# Editing a minibinder against a bacterial plasmid stabilization protein

The target is a plasmid stabilization protein from bacteria.

Target sequence: MPADKYQVRFLSIAEEDFTEIISFIAADNPTAAFAMANKIEKNLELLSENPNLGRIPREEEIRILGYRYLIVQNYLIFYTMEEKTIFVHRILHGARNYKTLL

Starting binder sequence: MEEEEEIEEVLEEIKENIIEVLEKVEEVDKEKIAKVIKENFKKLIEYFVKIGGGSLEFFVPLFKILVELLAEVMKEKKEKKEE

Structure prediction before any mutation:
């Protein structure tokens, strides 16, 4: 395994976000739920190899806290970095006002 | 070794729980099904977190297995009439 790959960990509320999103899709279409989970996984694997891939929020209050985010289809994946670990904080629909949810 | 066997046992219990609910629900309400799926997936996640999970290498792949299991269960329910 290559050195310097970051570990990726979900905070508990991000685990709940992921669970809610995937379970809702799965109730209608398990194949689509699998595809979404797989896409999120692949994007986070890329992030583990290049932690700075995420976009920087425009809001200073959030940017100062070290947040970055990825866009996966209609969802934003907010994360921070500490040492060699990426912490996934939230997975939110892109139309939401994420400032109040961070 | 012992942790792998526990995970397999939890996955089988989840499969049985989902099958039991789906067999009792004659007219499918998507909201009710989503709630059952969510609650069963949460049980596995809570167990996994209890033993130190939460990493990308375990959490997401585990969810993908659960979703595939659900797809198999739903396919088997549709095919039950052939018996």
């Amino acid at each position: 395994m290559p050195a310097d790959k970051y570990q990726v960990r979900f905070l508990s509320i991000a685990e709940e976000d992921f669970t809610e999103i995937i379970s809702f899709i799965a109730a209608d279409n398990p194949t689509a739920a699998f595809a979404m989970a797989n896409k999120i996984e692949k994007n986070l694997e890329l992030l583990s190899e290049n932690p700075n891939l995420g976009r920087i929020p425009r809001e200073e209050e959030i940017r100062i806290l070290g947040y970055r985010y990825l866009i996966v289809q209609n969802y934003l994946i907010f994360y921070t970095m500490e040492e060699k670990t990426i912490f996934v904080h939230r997975i939110l629909h892109g139309a939401r006002n994420y400032k109040t949810l961070l | 070794m012992e942790e792998e066997e526990e995970i397999e046992e939890v996955l089988e219990e989840i499969k049985e729980n989902i099958i039991e609910v789906l067999e009792k629900v004659e007219e499918v309400d998507k909201e009710k099904i989503a709630k059952v799926i969510k609650e069963n997936f949460k049980k596995l996640i809570e167990y996994f977190v209890k033993i130190g999970g939460g990493s990308l290498e375990f959490f997401v792949p585990l969810f993908k297995i659960l979703v595939e299991l659900l797809a198999e269960v739903m396919k088997e329910k549709k095919e039950k009439k052939e018996e």

All structures and binding outcomes here are computed predictions, and none has been measured in an experiment.

Round 1. Introducing L56I into the binder lowers its predicted affinity for the target. In the starting design, L56 in helix 3 rests against target V8, L44, E41 and E45, and its backbone hydrogen-bonds to that of V8. With isoleucine, the binder cannot be placed reliably. The two side chains are equal in size, so branching close to the backbone may be what fits poorly.

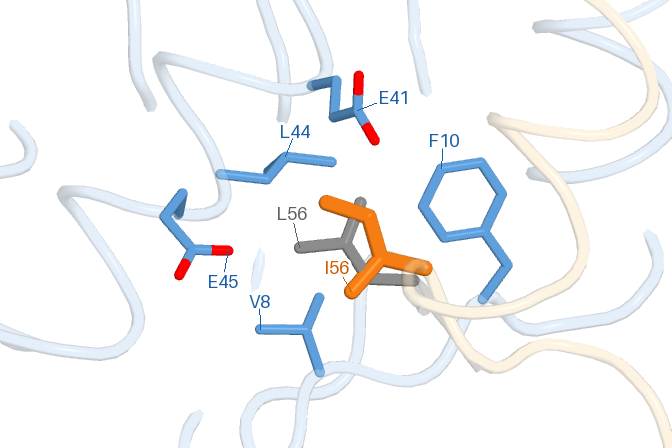
Binder edit L56I, with the old side chain in gray, the new one in orange, and target V8, F10, E41, L44 and E45 in blue. These views use one predicted model apiece and draw its polar contacts as dashes; a bond that most other predictions lack is treated as absent in the text.

Round 2. Scoring of K38F/I51K against the target places its predicted binding about level with the starting design, which is kept. Both positions are in binder helix 2. K38 only grazes target T19, E20 and S23, whereas phenylalanine lies against them, and binder I45 also meets target E15. Position 51 has no lasting contact in either form. Added contact need not help, perhaps because an aromatic ring gains little from such a polar patch.

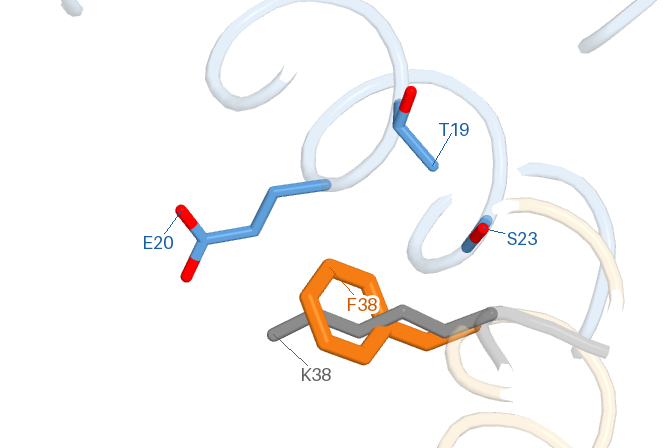
Binder edit K38F beside target T19, E20 and S23.

Round 3. According to the prediction, the V60I variant binds the target about as well as the starting design. Binder V60, in helix 3, touches target F10, F18 and E41. Isoleucine keeps these neighbors and also reaches target A37. This largely hydrophobic site appears to have room for the extra carbon, but the edit is not carried forward in this round.

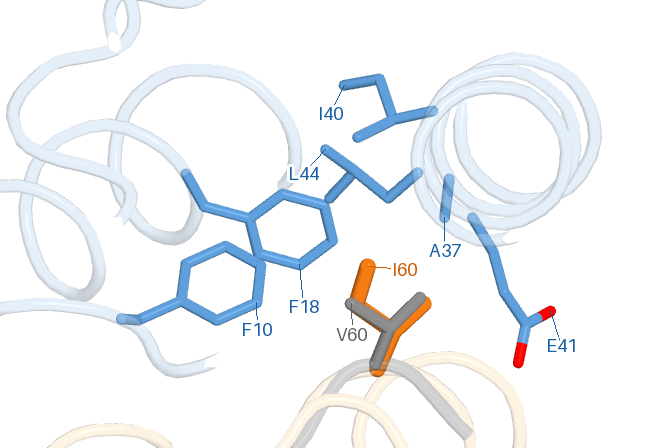
Binder edit V60I among target F10, F18, A37 and E41.

Round 4. Introducing G54L/L56T lowers the binder's expected affinity. Binder G54, in the loop before helix 3, forms a backbone hydrogen bond with target F10, next to where binder L56 meets target V8 and L44. The variant has no dependable bound structure. Leucine may restrict a loop that relies on glycine's flexibility, and threonine offers less hydrophobic surface, so either edit could contribute.

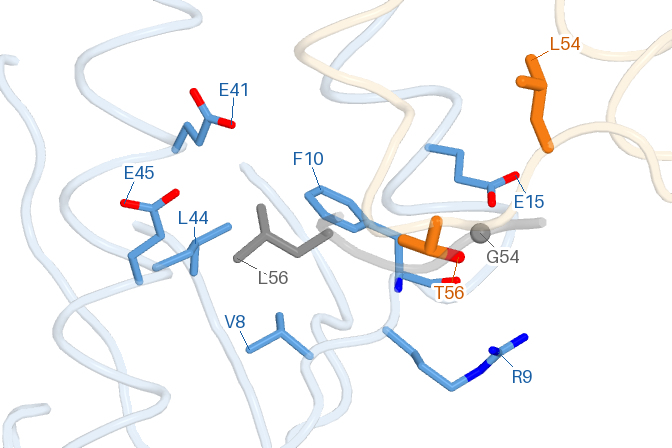
Binder edits G54L/L56T laid onto the earlier design's pose, near target V8, R9, F10 and L44.

Round 5. Scoring of E23K/L56T places its predicted binding below the best design so far, still the starting one. Binder E23, in helix 1, has no regular contact with the target, while L56 sits against target V8 and L44. The variant's placement is uncertain. Threonine at position 56 is the likelier cause, since it is shared with round 4, though neither round tests it alone.

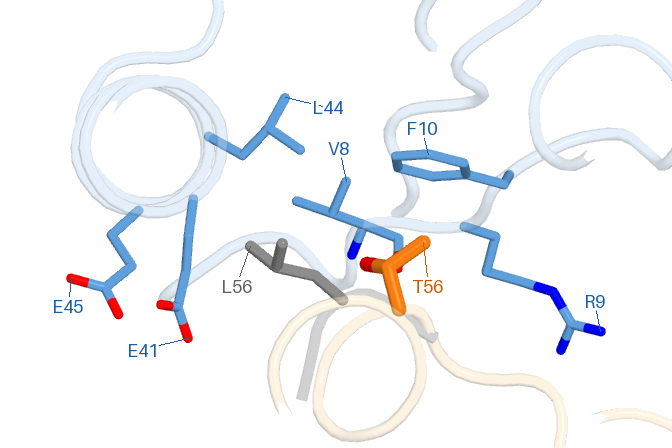
Binder edit L56T near target V8, F10, E41 and L44.

Round 6. According to the prediction, the I33L/V60I variant binds better than the best design so far. Binder position 33, in helix 2, touches target A27 before and after. Position 60 trades target F10 for A37 while keeping F18 and E41. Because V60I alone makes little difference, the gain presumably comes from I33L or from the combination, although the contacts do not show how. Both edits are carried forward.

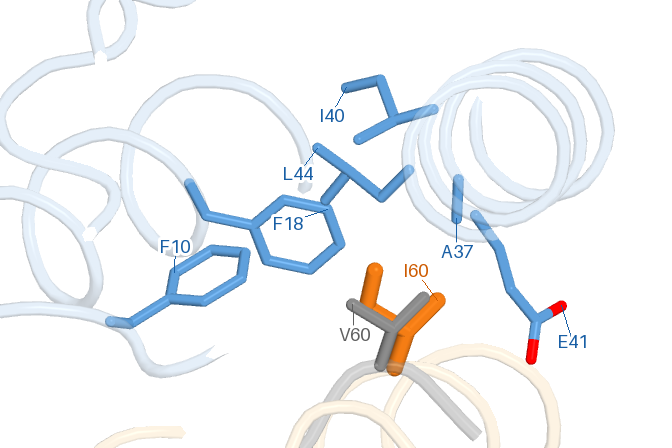
Binder edit V60I with target F10, F18, A37 and E41.

Round 7. Introducing L33M/F41I into this new design lowers its predicted affinity. In binder helix 2, L33 leans on target A27, and F41 brushes target T19, I22 and S23. No trustworthy complex emerges after the edits. Methionine is more flexible than leucine, and losing the ring may leave a gap at the edge of the interface, but the two effects cannot be separated.

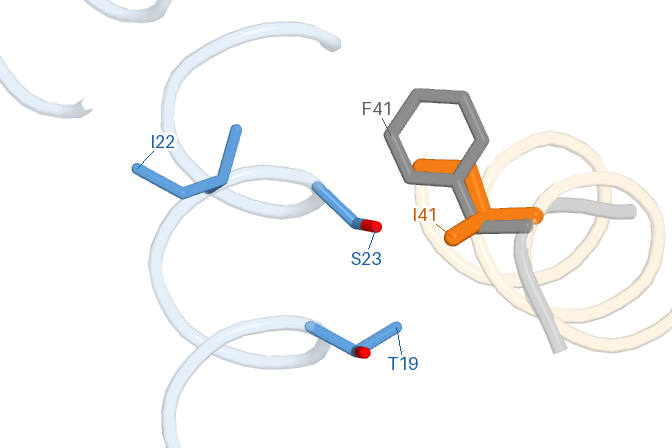
Binder edit F41I beside target T19, I22 and S23.

Round 8. Scoring of I37Q/K64D puts its computed binding far below the best design so far. Binder I37 covers target S23, A26 and A27. Binder K64, in helix 3, lies along target F34, hydrogen-bonds to N38 and forms a salt bridge with E41. The variant cannot be positioned with confidence. Both edits are plausible causes: glutamine brings a polar group to an alanine patch, and aspartate would put a negative charge near a glutamate.

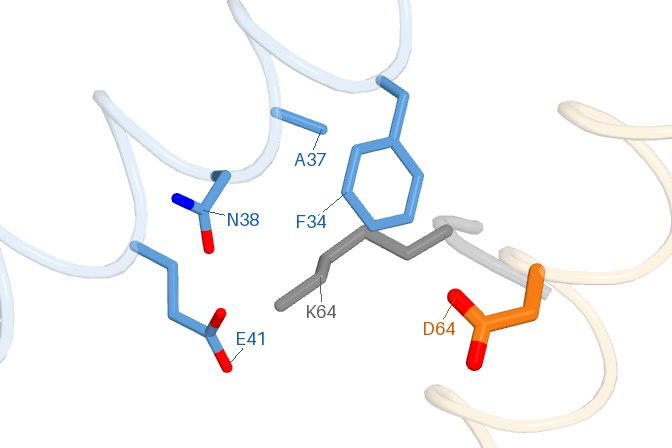
Binder edit K64D laid onto the earlier design's pose, with target F34, A37, N38 and E41.

Round 9. According to the prediction, the I60Q/L70M variant binds far worse than the best design so far. In binder helix 3, I60 meets target F18, A37 and E41, while L70 meets target A26 and P30. The new contacts are too uncertain to read. Burying glutamine's amide in a mostly nonpolar site is probably costly, though the methionine may share the blame.

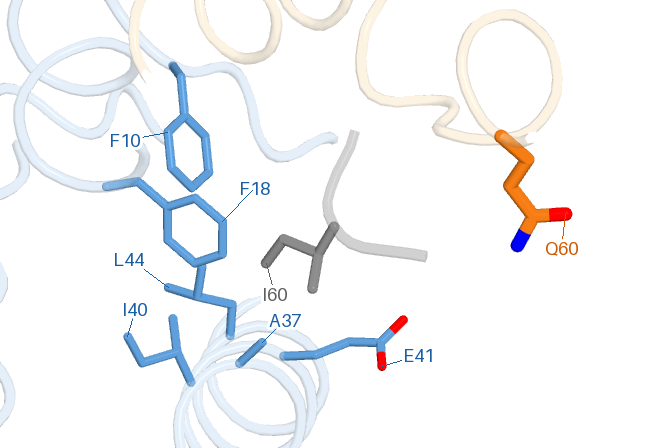
Binder edit I60Q overlaid on the earlier design's pose, among target F10, F18, A37 and E41.

Round 10. Introducing K30Y sharply lowers the binder's modelled affinity. Binder K30, in helix 2, touches target D28 and forms a salt bridge with it. With tyrosine, the prediction finds no convincing arrangement of the two proteins. A bulky, neutral ring cannot supply that charge pairing, and either its size or the lost charge could account for the drop.

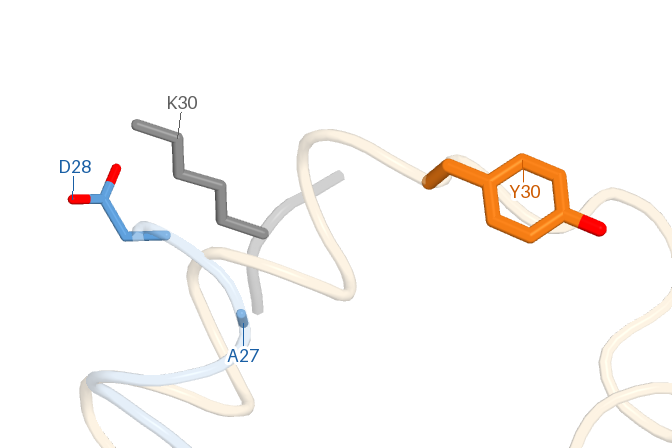
Binder edit K30Y laid onto the earlier design's pose, next to target A27 and D28.

Round 11. Scoring of F63L/V67A places its predicted binding far below the best design so far. In the middle of binder helix 3, F63 contacts target F18, T19 and I22, and V67 fits against target P30, A33 and F34. The variant lacks a reliable binding mode. Shrinking both side chains probably leaves the center of the interface underfilled, but the loss cannot be assigned to either alone.

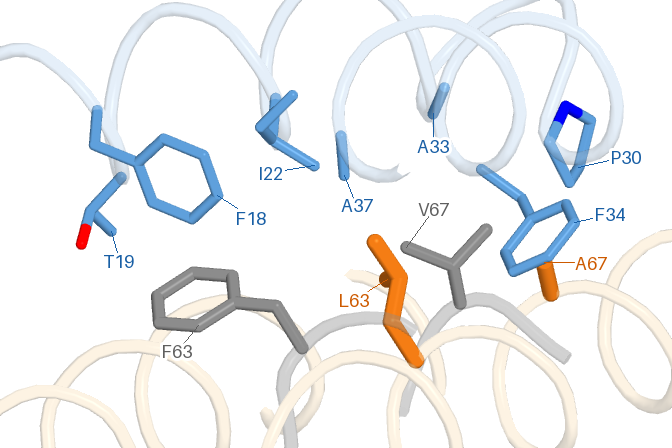
Binder edits F63L/V67A with target F18, T19, I22, P30, A33 and F34.

Round 12. According to the prediction, the F41E/L56F variant binds worse than the best design so far. Binder F41 skims target T19, I22 and S23, and binder L56 rests on target V8 and L44. Where the variant sits is unclear. Glutamate adds a charge in place of a nonpolar ring, while phenylalanine may be too large for position 56, where isoleucine already fares poorly.

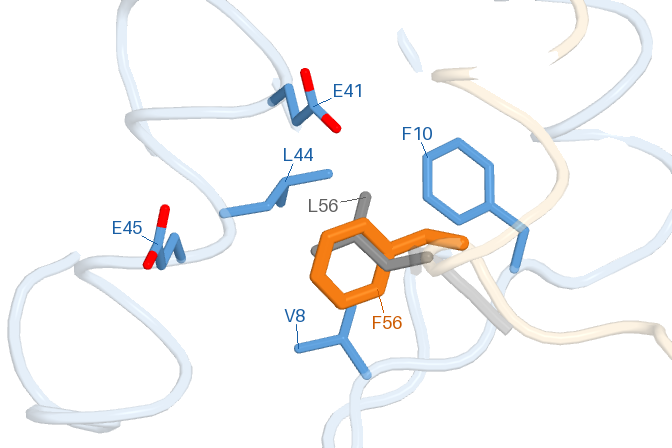
Binder edit L56F near target V8, F10, E41 and L44.

Round 13. Introducing K64R greatly lowers the binder's predicted affinity. Binder K64 engages target F34, N38 and E41, and the arginine variant yields no credible complex despite keeping the positive charge. Charge alone therefore seems insufficient. Lysine's slim chain and compact amino group may fit between the ring and the polar partners in a way that arginine's broad, flat tip cannot.

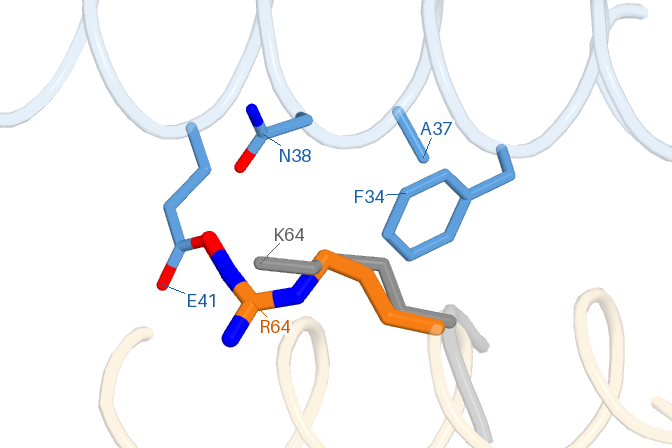
Binder edit K64R beside target F34, A37, N38 and E41.

Round 14. Scoring of I60L places its expected binding far below the best design so far. Binder I60 nestles against target F18, A37 and E41, but with leucine the binder's position becomes uncertain. Valine and isoleucine, both tolerated here, branch at the first side-chain carbon, while leucine and glutamine do not. The site appears to select for that shape as well as for hydrophobicity.

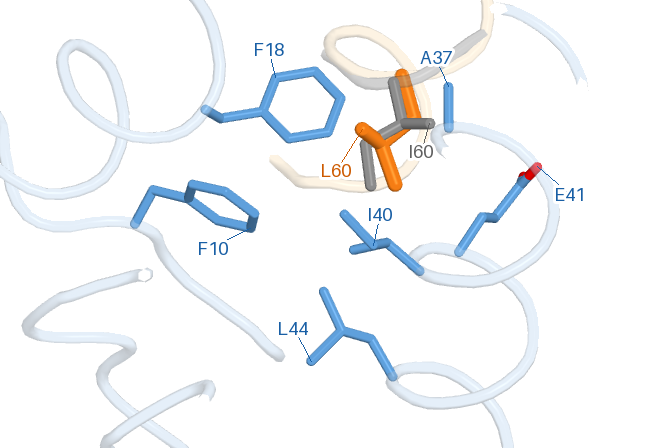
Binder edit I60L among target F10, F18, A37 and E41.

Round 15. According to the prediction, the I18M/F63I variant binds far better than the best design so far. Binder position 18, in helix 1, has no stable target contact either way. Binder I63 keeps target F18 and I22 but gives up T19. Elsewhere, binder I60 regains target F10, binder L56 loses its packing against target V8, and binder K30 exchanges its salt bridge to target D28 for a hydrogen bond to the backbone of A27. A compact isoleucine may let the helices settle together differently, though methionine could also act through the binder's fold. Both edits are carried forward.

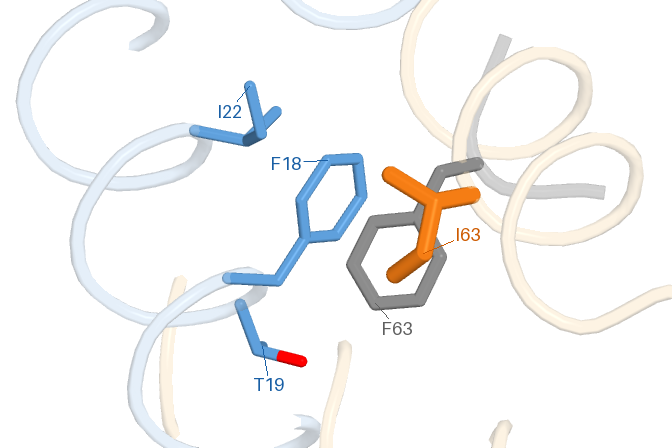
Binder edit F63I facing target F18, T19 and I22.

Round 16. Introducing L69Y lowers the binder's computed affinity by a wide margin. Neither side chain at this helix 3 position steadily touches the target. Binder K30 shifts from the backbone of target A27 back to D28, while binder I37 gains target A26 and binder L56 gains target F10. These changes do not explain the loss; the larger tyrosine may disturb the binder's own packing.

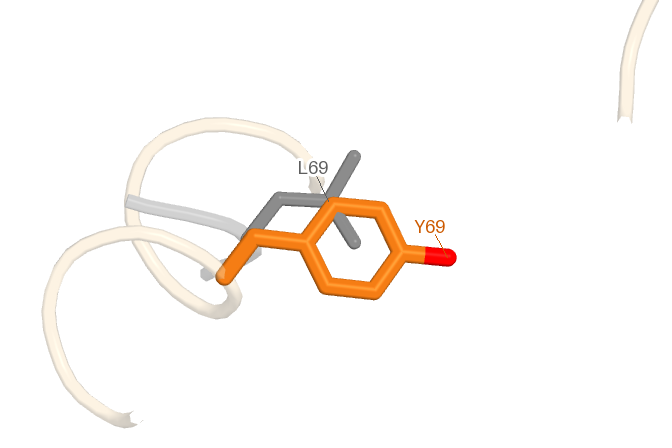
Binder edit L69Y, with no target residue close enough to be drawn.

Round 17. Scoring of P61R places its predicted binding above the best design so far. Binder P61 only just reaches target E41, and arginine makes no lasting contact, so a new salt bridge is an unlikely reason. Proline lacks a backbone hydrogen-bond donor, and replacing it may make helix 3 more regular. Binder L56 now meets target V8 and F10, and binder I63 reaches target T19, while binder F41, I60 and K64 lose packing against target T19, F10 and N38, respectively. The edit is carried forward.

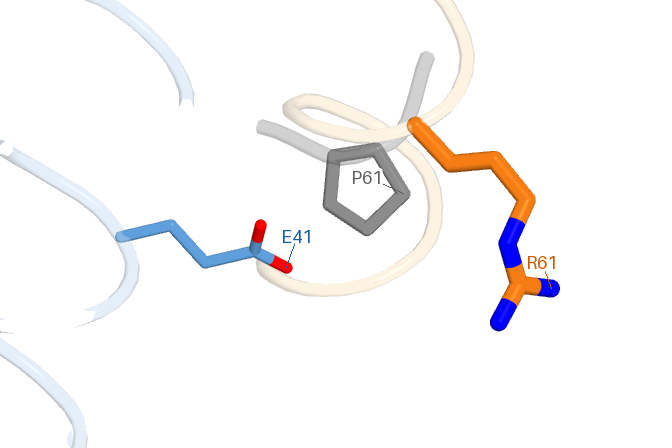
Binder edit P61R near target E41.

Round 18. According to the prediction, the I37L/I63N variant binds far worse than the best design so far. Binder position 37 keeps target A27 but loses S23, and position 63 keeps target F18 but loses T19 and I22. Binder L70 gains target A26 and P30, evidently without compensating. Polar asparagine is probably a poor partner for this hydrophobic patch, although I37L may also contribute.

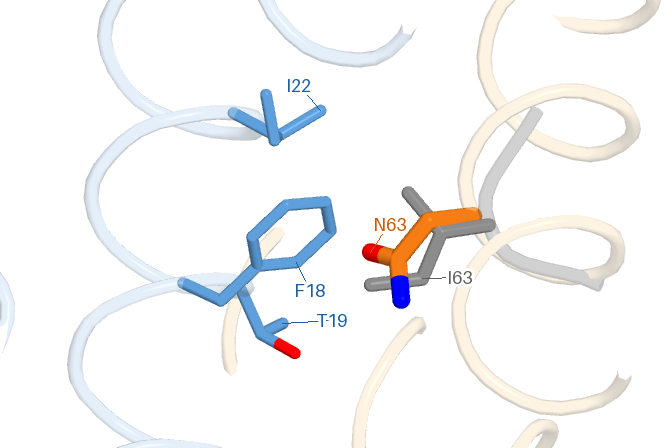
Binder edit I63N facing target F18, T19 and I22.

Round 19. Introducing F58L strongly lowers the binder's predicted affinity. This helix 3 position has no consistent target contact before or after. Binder I63 loses target T19 and binder L70 gains target A26, small shifts that hardly explain so large a drop. The ring may help brace the binder internally.

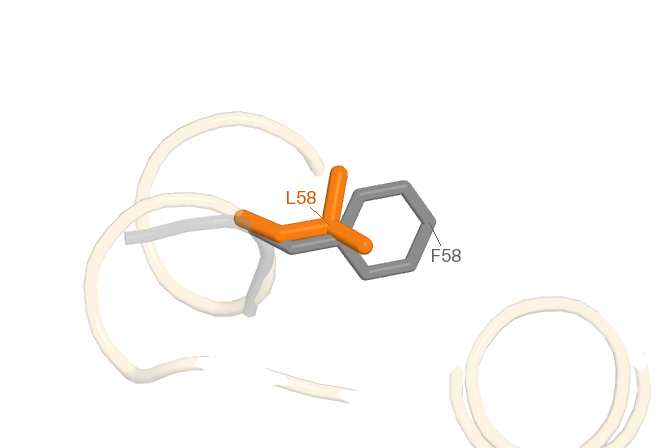
Binder edit F58L, with no target residue near enough to show.

The best design overall comes from round 17. It carries I18M/I33L/V60I/P61R/F63I, has a confidently modelled interface, and is predicted to bind far better than the starting design.

Final binder sequence: MEEEEEIEEVLEEIKENMIEVLEKVEEVDKEKLAKVIKENFKKLIEYFVKIGGGSLEFFIRLIKILVELLAEVMKEKKEKKEE

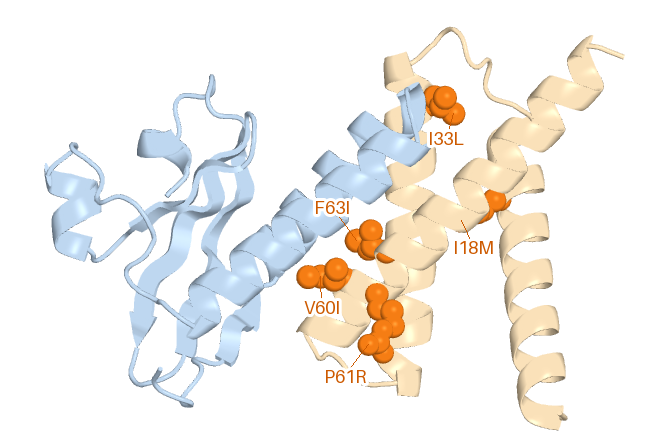
The whole final complex, with the target in pale blue, the binder in pale orange, and side chains that differ from the start as orange spheres.

For this target, the predictions favor a closely fitted hydrophobic face on binder helix 3. Binder L56 covers target V8 and F10, binder F59, I60 and I63 surround target F18, and binder V67, A71 and M74 gather around target P30. Shape appears to matter: leucine is preferred at position 56, and isoleucine or valine at 60. Isoleucine is favored at 63, although it is tested only alongside I18M. At position 64 the preference is for lysine, which lies along target F34 and pairs with target N38 and E41.

Binder helix 2 supplies the flank, with nonpolar L33 and I37 on target A27, A34 on target F24, and K38 forming a salt bridge with target E20. The predictions also favor keeping binder K30, F58 and L69, and having arginine in place of proline at 61. They argue against polar side chains at binder positions 37, 56, 60 and 63, though that evidence comes from paired edits. They also disfavor L56I, I60L and K64R, each of which preserves the side chain's general chemistry yet weakens predicted binding on its own.